# Edits to a minibinder against ribosomal protein uS9

The target was the bacterial small ribosomal subunit protein uS9.

Target sequence: MEKTNALGRRKEATARVNILHGEGSGKFTINGEDYKKYFPQGIYQLIIEQPFKILGLEGRYDFTANTRGGGVKGQAEAIRLGISRALIAINPEYRSLLKKSGLLTRDPRVVERKKPGKKKARKSFQFSKR

Starting binder sequence: SEEAERRRRLRQIVLEIQDRFDDLVDDFLARPGLSDRDLERYLDEAEDIAEDMERAFRRAGATPREMRKARTLREDFVDDMRELVRAARAQ

Predicted complex (target, then binder):
């Protein structure tokens, strides 16, 4: 069975997501458990479902995910990002709508994160031109 | 099968290109005080990444339909960088 593997990272959480290409029953498995058992709270179930709902793909794919680190919200968001990246690899035209819906944005607080005063932890480099 | 392997290769290309654009954006956002020359270099790099994607798709034997999808993705990535650069110039 064809599958697409993608990695999602969010804060301290990491998720490896595999989307199964065959005709699916909408089965979502996280760390070996049904996703509603792994995330009993509905808010996180909705987060997991969001990429499929936005693209009109409900029931079309099964996926498995292995996640570690972070808290429950971070894990759900890492899985969502992994799903989104895998779906874009399956059909690149999905990226625009997923981005517009906020599923590809970085942590909203990045804008207020202190700007690094040092970039020389490694050698400084200049982007090369043509 | 050869078709399945081709499709897998195209998906891998997209995943890698997504990573490269994300890294470029991360680098952009981490640097204060970019000059106009620096901003143009980011735009050029975004275009280079997009061109690499199209070349890789073509080398992998992408169909005309798949190439059209790659072009759509290229435009979306480059537009992202253009918007970032525009915002930085307005500061």
């Amino acid at each position: 069975m064809e599958k697409t593997n993608a990695l999602g990272r969010r804060k301290e959480a990491t998720a490896r997501v595999n989307i199964l290409h065959g005709e699916g029953s909408g089965k979502f498995t996280i760390n070996g458990e049904d996703y509603k058992k792994y995330f009993p709270q509905g808010i996180y179930q909705l987060i997991i479902e969001q990429p499929f709902k936005i693209l009109g793909l409900e029931g079309r794919y099964d996926f498995t995910a292995n996640t570690r680190g972070g808290g429950v919200k971070g894990q759900a968001e890492a899985i969502r990002l992994g799903i989104s990246r895998a779906l874009i690899a399956i059909n690149p035209e999905y990226r625009s709508l997923l981005k517009k819906s906020g599923l590809l944005t970085r942590d909203p607080r990045v804008v207020e994160r202190k700007k690094p005063g040092k970039k020389k932890a490694r050698k400084s480099f200049q982007f090369s031109k043509r | 099968s050869e078709e399945a392997e081709r499709r897998r290769r195209l998906r891998q290309i997209v995943l890698e290109i997504q990573d490269r654009f994300d890294d470029l954006v991360d680098d952009f956002l981490a640097r204060p005080g970019l000059s106009d020359r620096d901003l143009e270099r980011y735009l050029d790099e975004a275009e280079d990444i997009a061109e690499d994607m199209e070349r890789a798709f073509r080398r992998a034997g992408a169909t005309p339909r798949e190439m059209r999808k790659a072009r759509t993705l290229r435009e979306d990535f480059v537009d992202d960088m253009r918007e970032l650069v525009r915002a930085a110039r307005a500061q």

All structures and binding outcomes described here were computed rather than measured.

## Round 1: R to F at position 11, D to P at position 26

With F11 and P26, engagement was predicted to be greatly impaired relative to the starting design, the first reference. Binder R11 had formed a salt bridge with target E2, hydrogen-bonded to T4 and packed against H21, A89 and I90. Binder D26 had paired with target R106. The variant could not be placed reliably, perhaps because it lost these polar contacts or because proline disrupted helix 1.

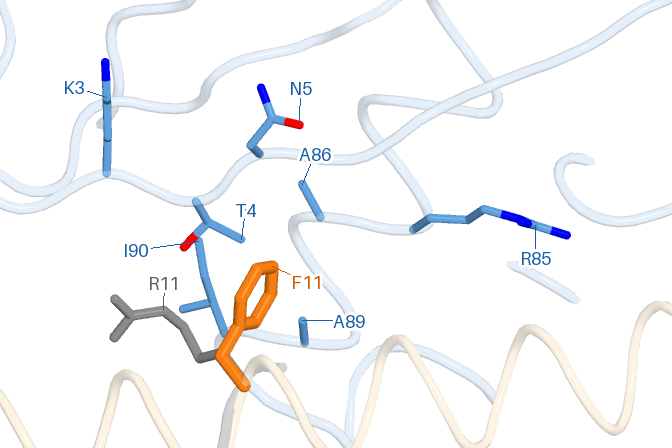
R to F at position 11, overlaid on the reference pose near target T4, A89 and I90 (old side chain gray, new orange, target blue). Here and below, any dashes link polar atoms that lie close in one sampled model; the text follows the consensus of the predictions, so the two can differ.

## Round 2: T to V at position 72, D to E at position 80

V72 and E80 greatly helped predicted binding, and this variant became the reference. Unlike threonine, binder V72 packed against target E93, while binder E80 kept the salt bridges to target R95 and K99. The pose shifted, adding contacts with target K3, N91 and S96. Either the new packing or glutamate's longer reach could have contributed.

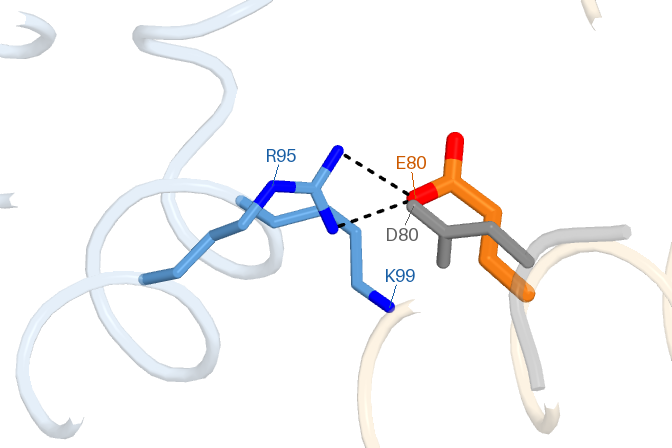
D to E at position 80, with target R95 and K99.

## Round 3: E to D at position 45, K to A at position 69

According to the prediction, the D45/A69 variant bound far worse than the reference. Binder position 45 lost its packing against target F125. Binder K69 had lain against target N91, P92 and E93, whereas alanine reached only P92. Side-chain length may have mattered at either site.

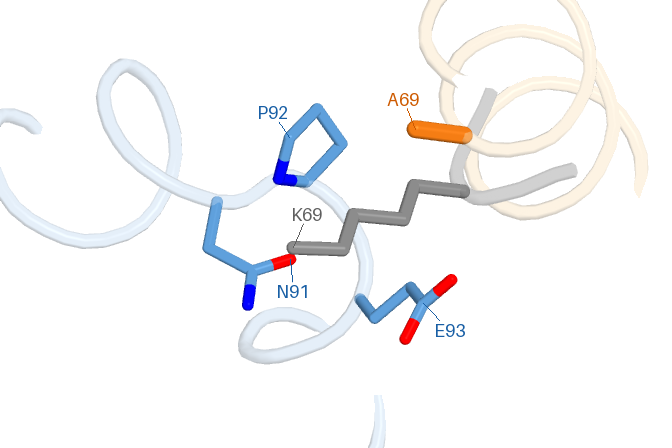
K to A at position 69, with target N91, P92 and E93.

## Round 4: R to A at position 11, F to L at position 77

All told, the A11/L77 variant was predicted to bind more weakly. Binder A11 retained only target A89 among arginine's partners, and binder Q18 lost its hydrogen bond to the target R85 backbone. Binder L77 still packed against target R95, making position 11 the likelier cause.

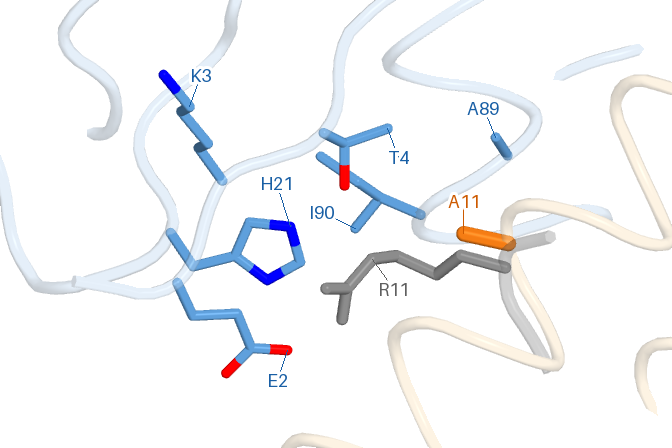
R to A at position 11, with target E2, T4 and A89.

## Round 5: F to S at position 77, E to D at position 80

The S77/D80 variant was expected to bind far less tightly than the reference. Binder S77 replaced packing against target R95 with a hydrogen bond, while binder D80 still paired with target R95 and K99. Lost hydrophobic bulk, the shorter acid or both may have been responsible.

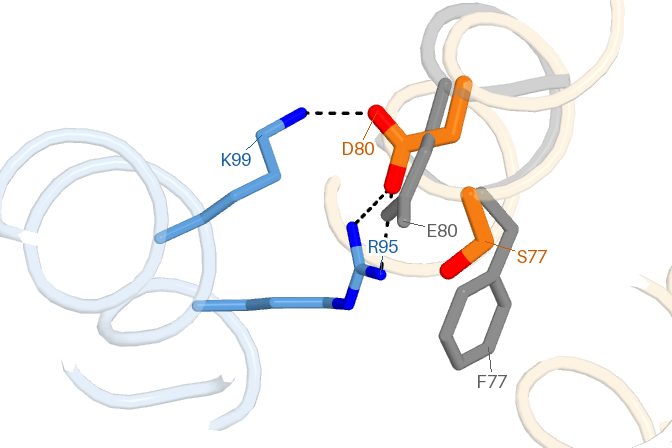
E to D at position 80 and F to S at position 77, with target R95 and K99.

## Round 6: R to E at position 8, D to E at position 26

The change to E8 and E26 helped predicted binding and was carried forward. Binder E26 added packing to its salt bridge with target R106, while binder E8 only grazed target K3. Elsewhere, binder A4 met target E2, and binder E45 hydrogen-bonded to target S128. Both glutamates plausibly suited their basic neighbors.

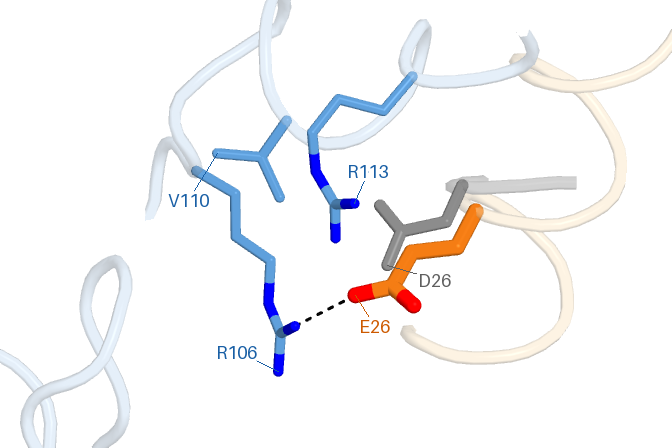
D to E at position 26, with target R106, V110 and R113.

## Round 7: E to L at position 26, A to F at position 30

With L26 and F30, modelled engagement was severely impaired, and no dependable pose emerged. Leucine could not keep the salt bridge to target R106, and phenylalanine may have been too large where binder A30 had brushed target V111.

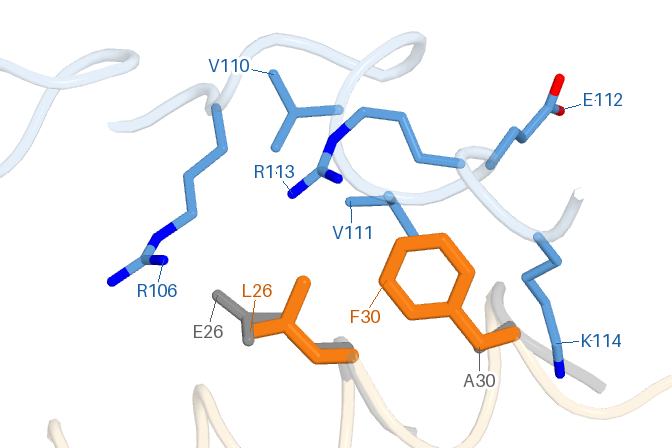
E to L at position 26 and A to F at position 30, overlaid on the reference pose near target R106 and V111.

## Round 8: L to V at position 15, Q to L at position 18, E to K at position 26, A to L at position 30

Together, V15, L18, K26 and L30 badly hurt predicted binding. Binder position 15 exchanged target R85 and A89 for A6, and binder L18 could not hydrogen-bond to the target R85 backbone. Binder K26 placed a probably repulsive charge beside target R106, while binder L30 found no lasting partner. Packing against target F125 and F127 also disappeared.

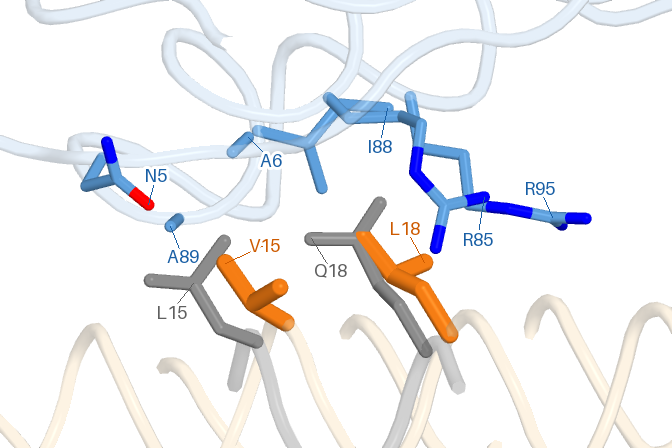
L to V at position 15 and Q to L at position 18, with target A6, R85, I88 and A89.

## Round 9: R to Y at position 11, L to F at position 29

According to the prediction, the Y11/F29 variant bound far worse than the reference, and its placement was uncertain. Binder L29 had made no stable target contact, so suspicion fell on position 11, where tyrosine could not reproduce the salt bridge to target E2.

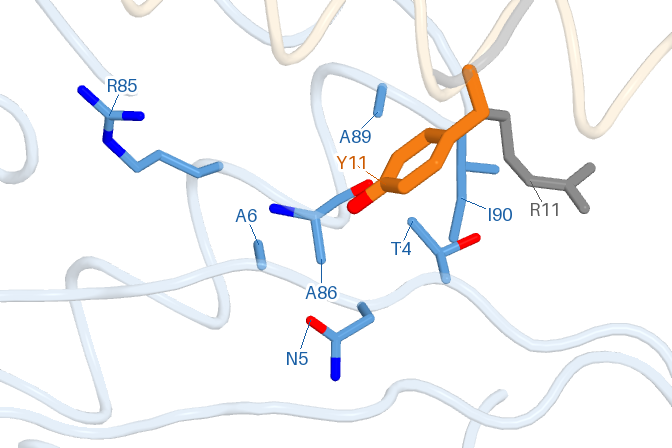
R to Y at position 11, overlaid on the reference pose near target T4, A89 and I90.

## Round 10: A to V at position 4, D to E at positions 23 and 36, F to L at position 77

Overall, the V4/E23/E36/L77 variant was predicted to bind more strongly, and it became the reference. Binder V4 and L77 kept the packing against target E2 and R95, respectively, while neither new glutamate held a target contact. The pose shifted, and binder L24, D27 and R41 lost their packing against target F125 or F127. The contacts did not explain the gain.

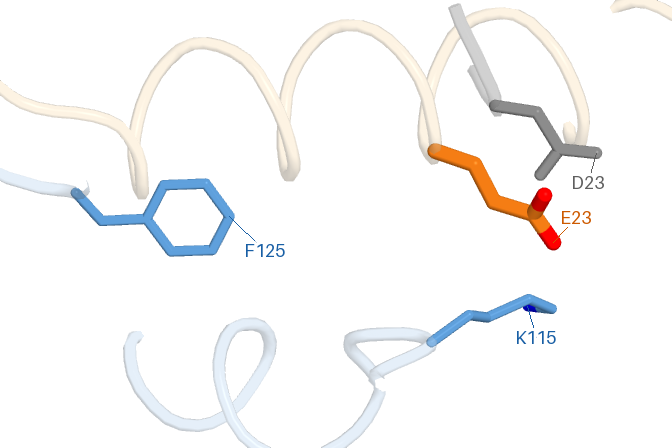
D to E at position 23, with target K115 and F125.

## Round 11: R to I at position 11, L to P at position 34

The I11/P34 variant was expected to bind less tightly than the reference. Binder I11 still packed against target T4, A89 and I90, but lost H21 and the polar bonds to E2 and T4. Binder loop position 34 had no lasting partner before or after, suggesting that hydrophobic packing could not fully replace arginine.

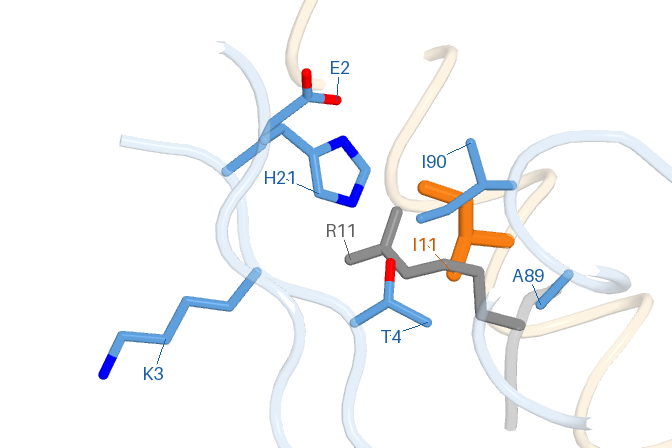
R to I at position 11, with target E2, T4, A89 and I90.

## Round 12: E to A at position 23, F to W at position 28

The change to A23 and W28 was roughly neutral for predicted binding and was not retained. Neither helix 1 position engaged the target steadily before or after, which probably explained the tolerance.

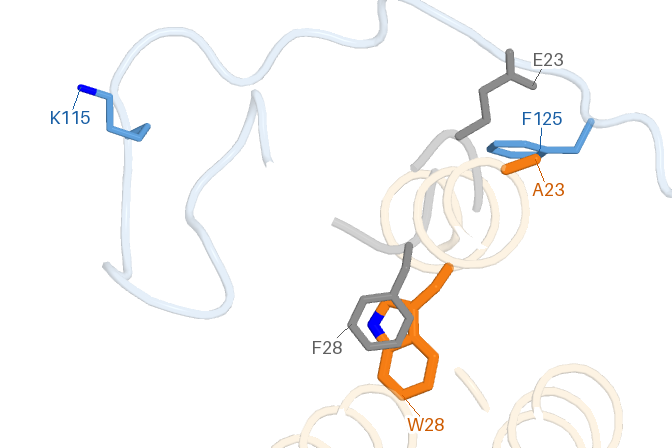
F to W at position 28 and E to A at position 23, with target K115 and F125.

## Round 13: R to N at position 7, P to A at position 32

With N7 and A32, engagement was predicted to be greatly impaired, and no reliable pose was found. Binder R7 had formed a salt bridge with target E2, and binder loop residue P32 had rested against target F125. Losing either the charge or proline's rigid ring could have been costly.

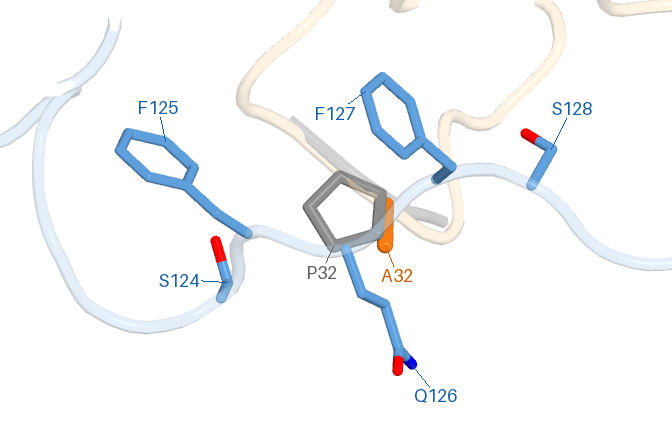
P to A at position 32, overlaid on the reference pose near target F125 and F127.

## Round 14: V to A at position 25, L to F at position 29, G to N at position 33, D to F at position 76

A25, F29, N33 and F76 sharply hurt computed binding. Of these binder residues, only F76 touched the target steadily, packing against E93, R95 and S96 but forfeiting the salt bridges to R95 and K99. Helix 1 also rearranged its contacts, with binder V14 and Q18 releasing target I88 and R85, respectively. The new contacts apparently did not compensate.

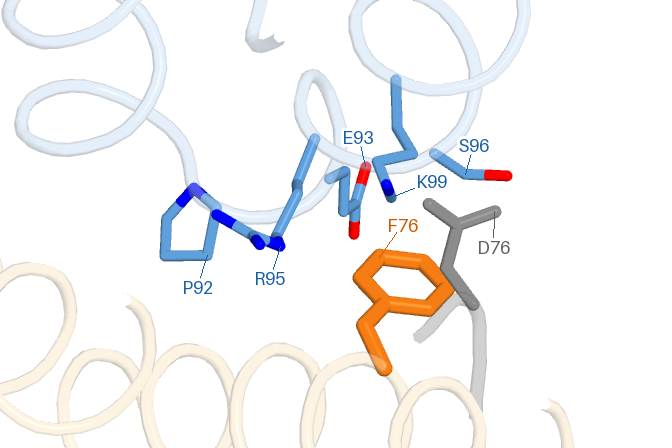
D to F at position 76, with target E93, R95, S96 and K99.

## Round 15: R to E at position 11, D to Q at position 22, P to F at position 32, L to A at position 34

According to the prediction, the E11/Q22/F32/A34 variant bound far worse than the reference, with no trustworthy pose. Binder E11 may have repelled target E2, and binder Q22 lacked the charge that had paired with target R85. The two loop edits might also have disturbed packing against target F125.

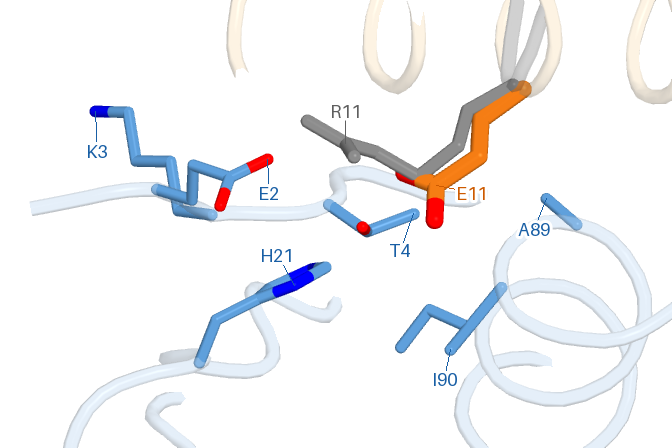
R to E at position 11, overlaid on the reference pose near target E2, T4 and H21.

## Round 16: R to K at position 7, A to D at position 90

All told, the K7/D90 variant was predicted to bind much more weakly. Binder K7 lost the salt bridge to target E2, and binder V4 also left that residue. Binder position 90 had no stable contact in either form, hinting that arginine's reach and geometry mattered beyond its charge.

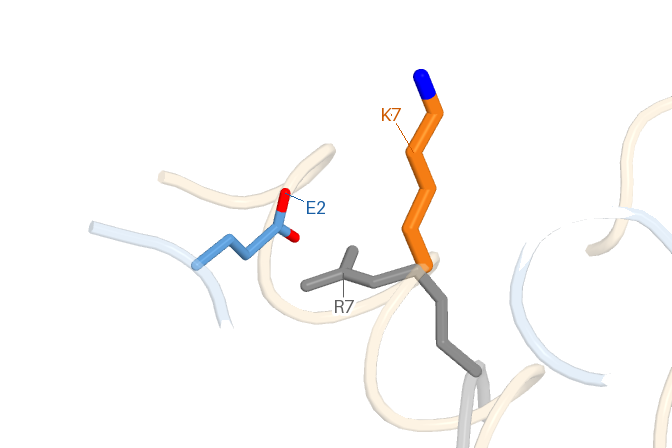
R to K at position 7, with target E2.

## Final design

The best design came from round 10 and was predicted to bind far better than the start, with a confidently modelled interface. It carried V72 and E80 from round 2, E8 and E26 from round 6, and V4, E23, E36 and L77 from round 10.

Final binder sequence: SEEVERRERLRQIVLEIQDRFDELVEDFLARPGLSERDLERYLDEAEDIAEDMERAFRRAGATPREMRKARVLREDLVDEMRELVRAARAQ

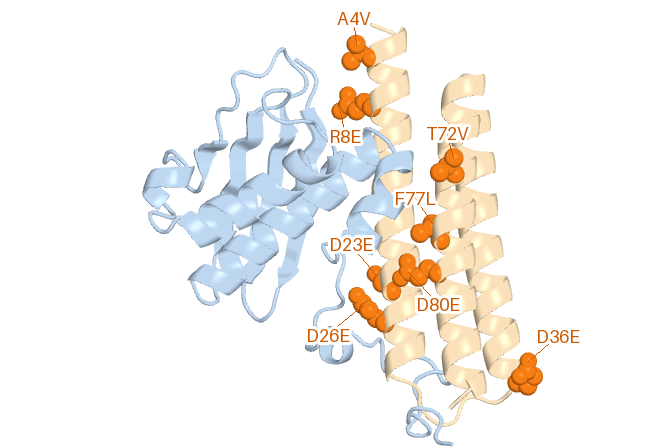
The final complex, with the target pale blue, the binder pale orange and side chains differing from the start as orange spheres.

## What the predictions favored

On binder helix 1, the predictions favored arginines at positions 7 and 11, both paired with target E2. Hydrophobic binder residues V14 and L15 covered the target I88/A89 patch, while binder Q18, D19 and D22 held target R85 through a backbone hydrogen bond and salt bridges. An acid appeared preferable at binder position 26, although its pairing with target R106 was not among the final contacts. In the loop, binder P32 met target F125.

On helix 3, the favored arrangement placed binder K69, V72 and L73 around target P92 and E93, a hydrophobic residue at position 77 against target R95, and binder acids D76 and E80 opposite target R95 and K99.

The predictions disfavored replacing either arginine, removing or reversing the charge of acids facing basic target residues, and placing small side chains at positions 69 or 77. Because every round combined edits, these position-specific preferences remained inferences.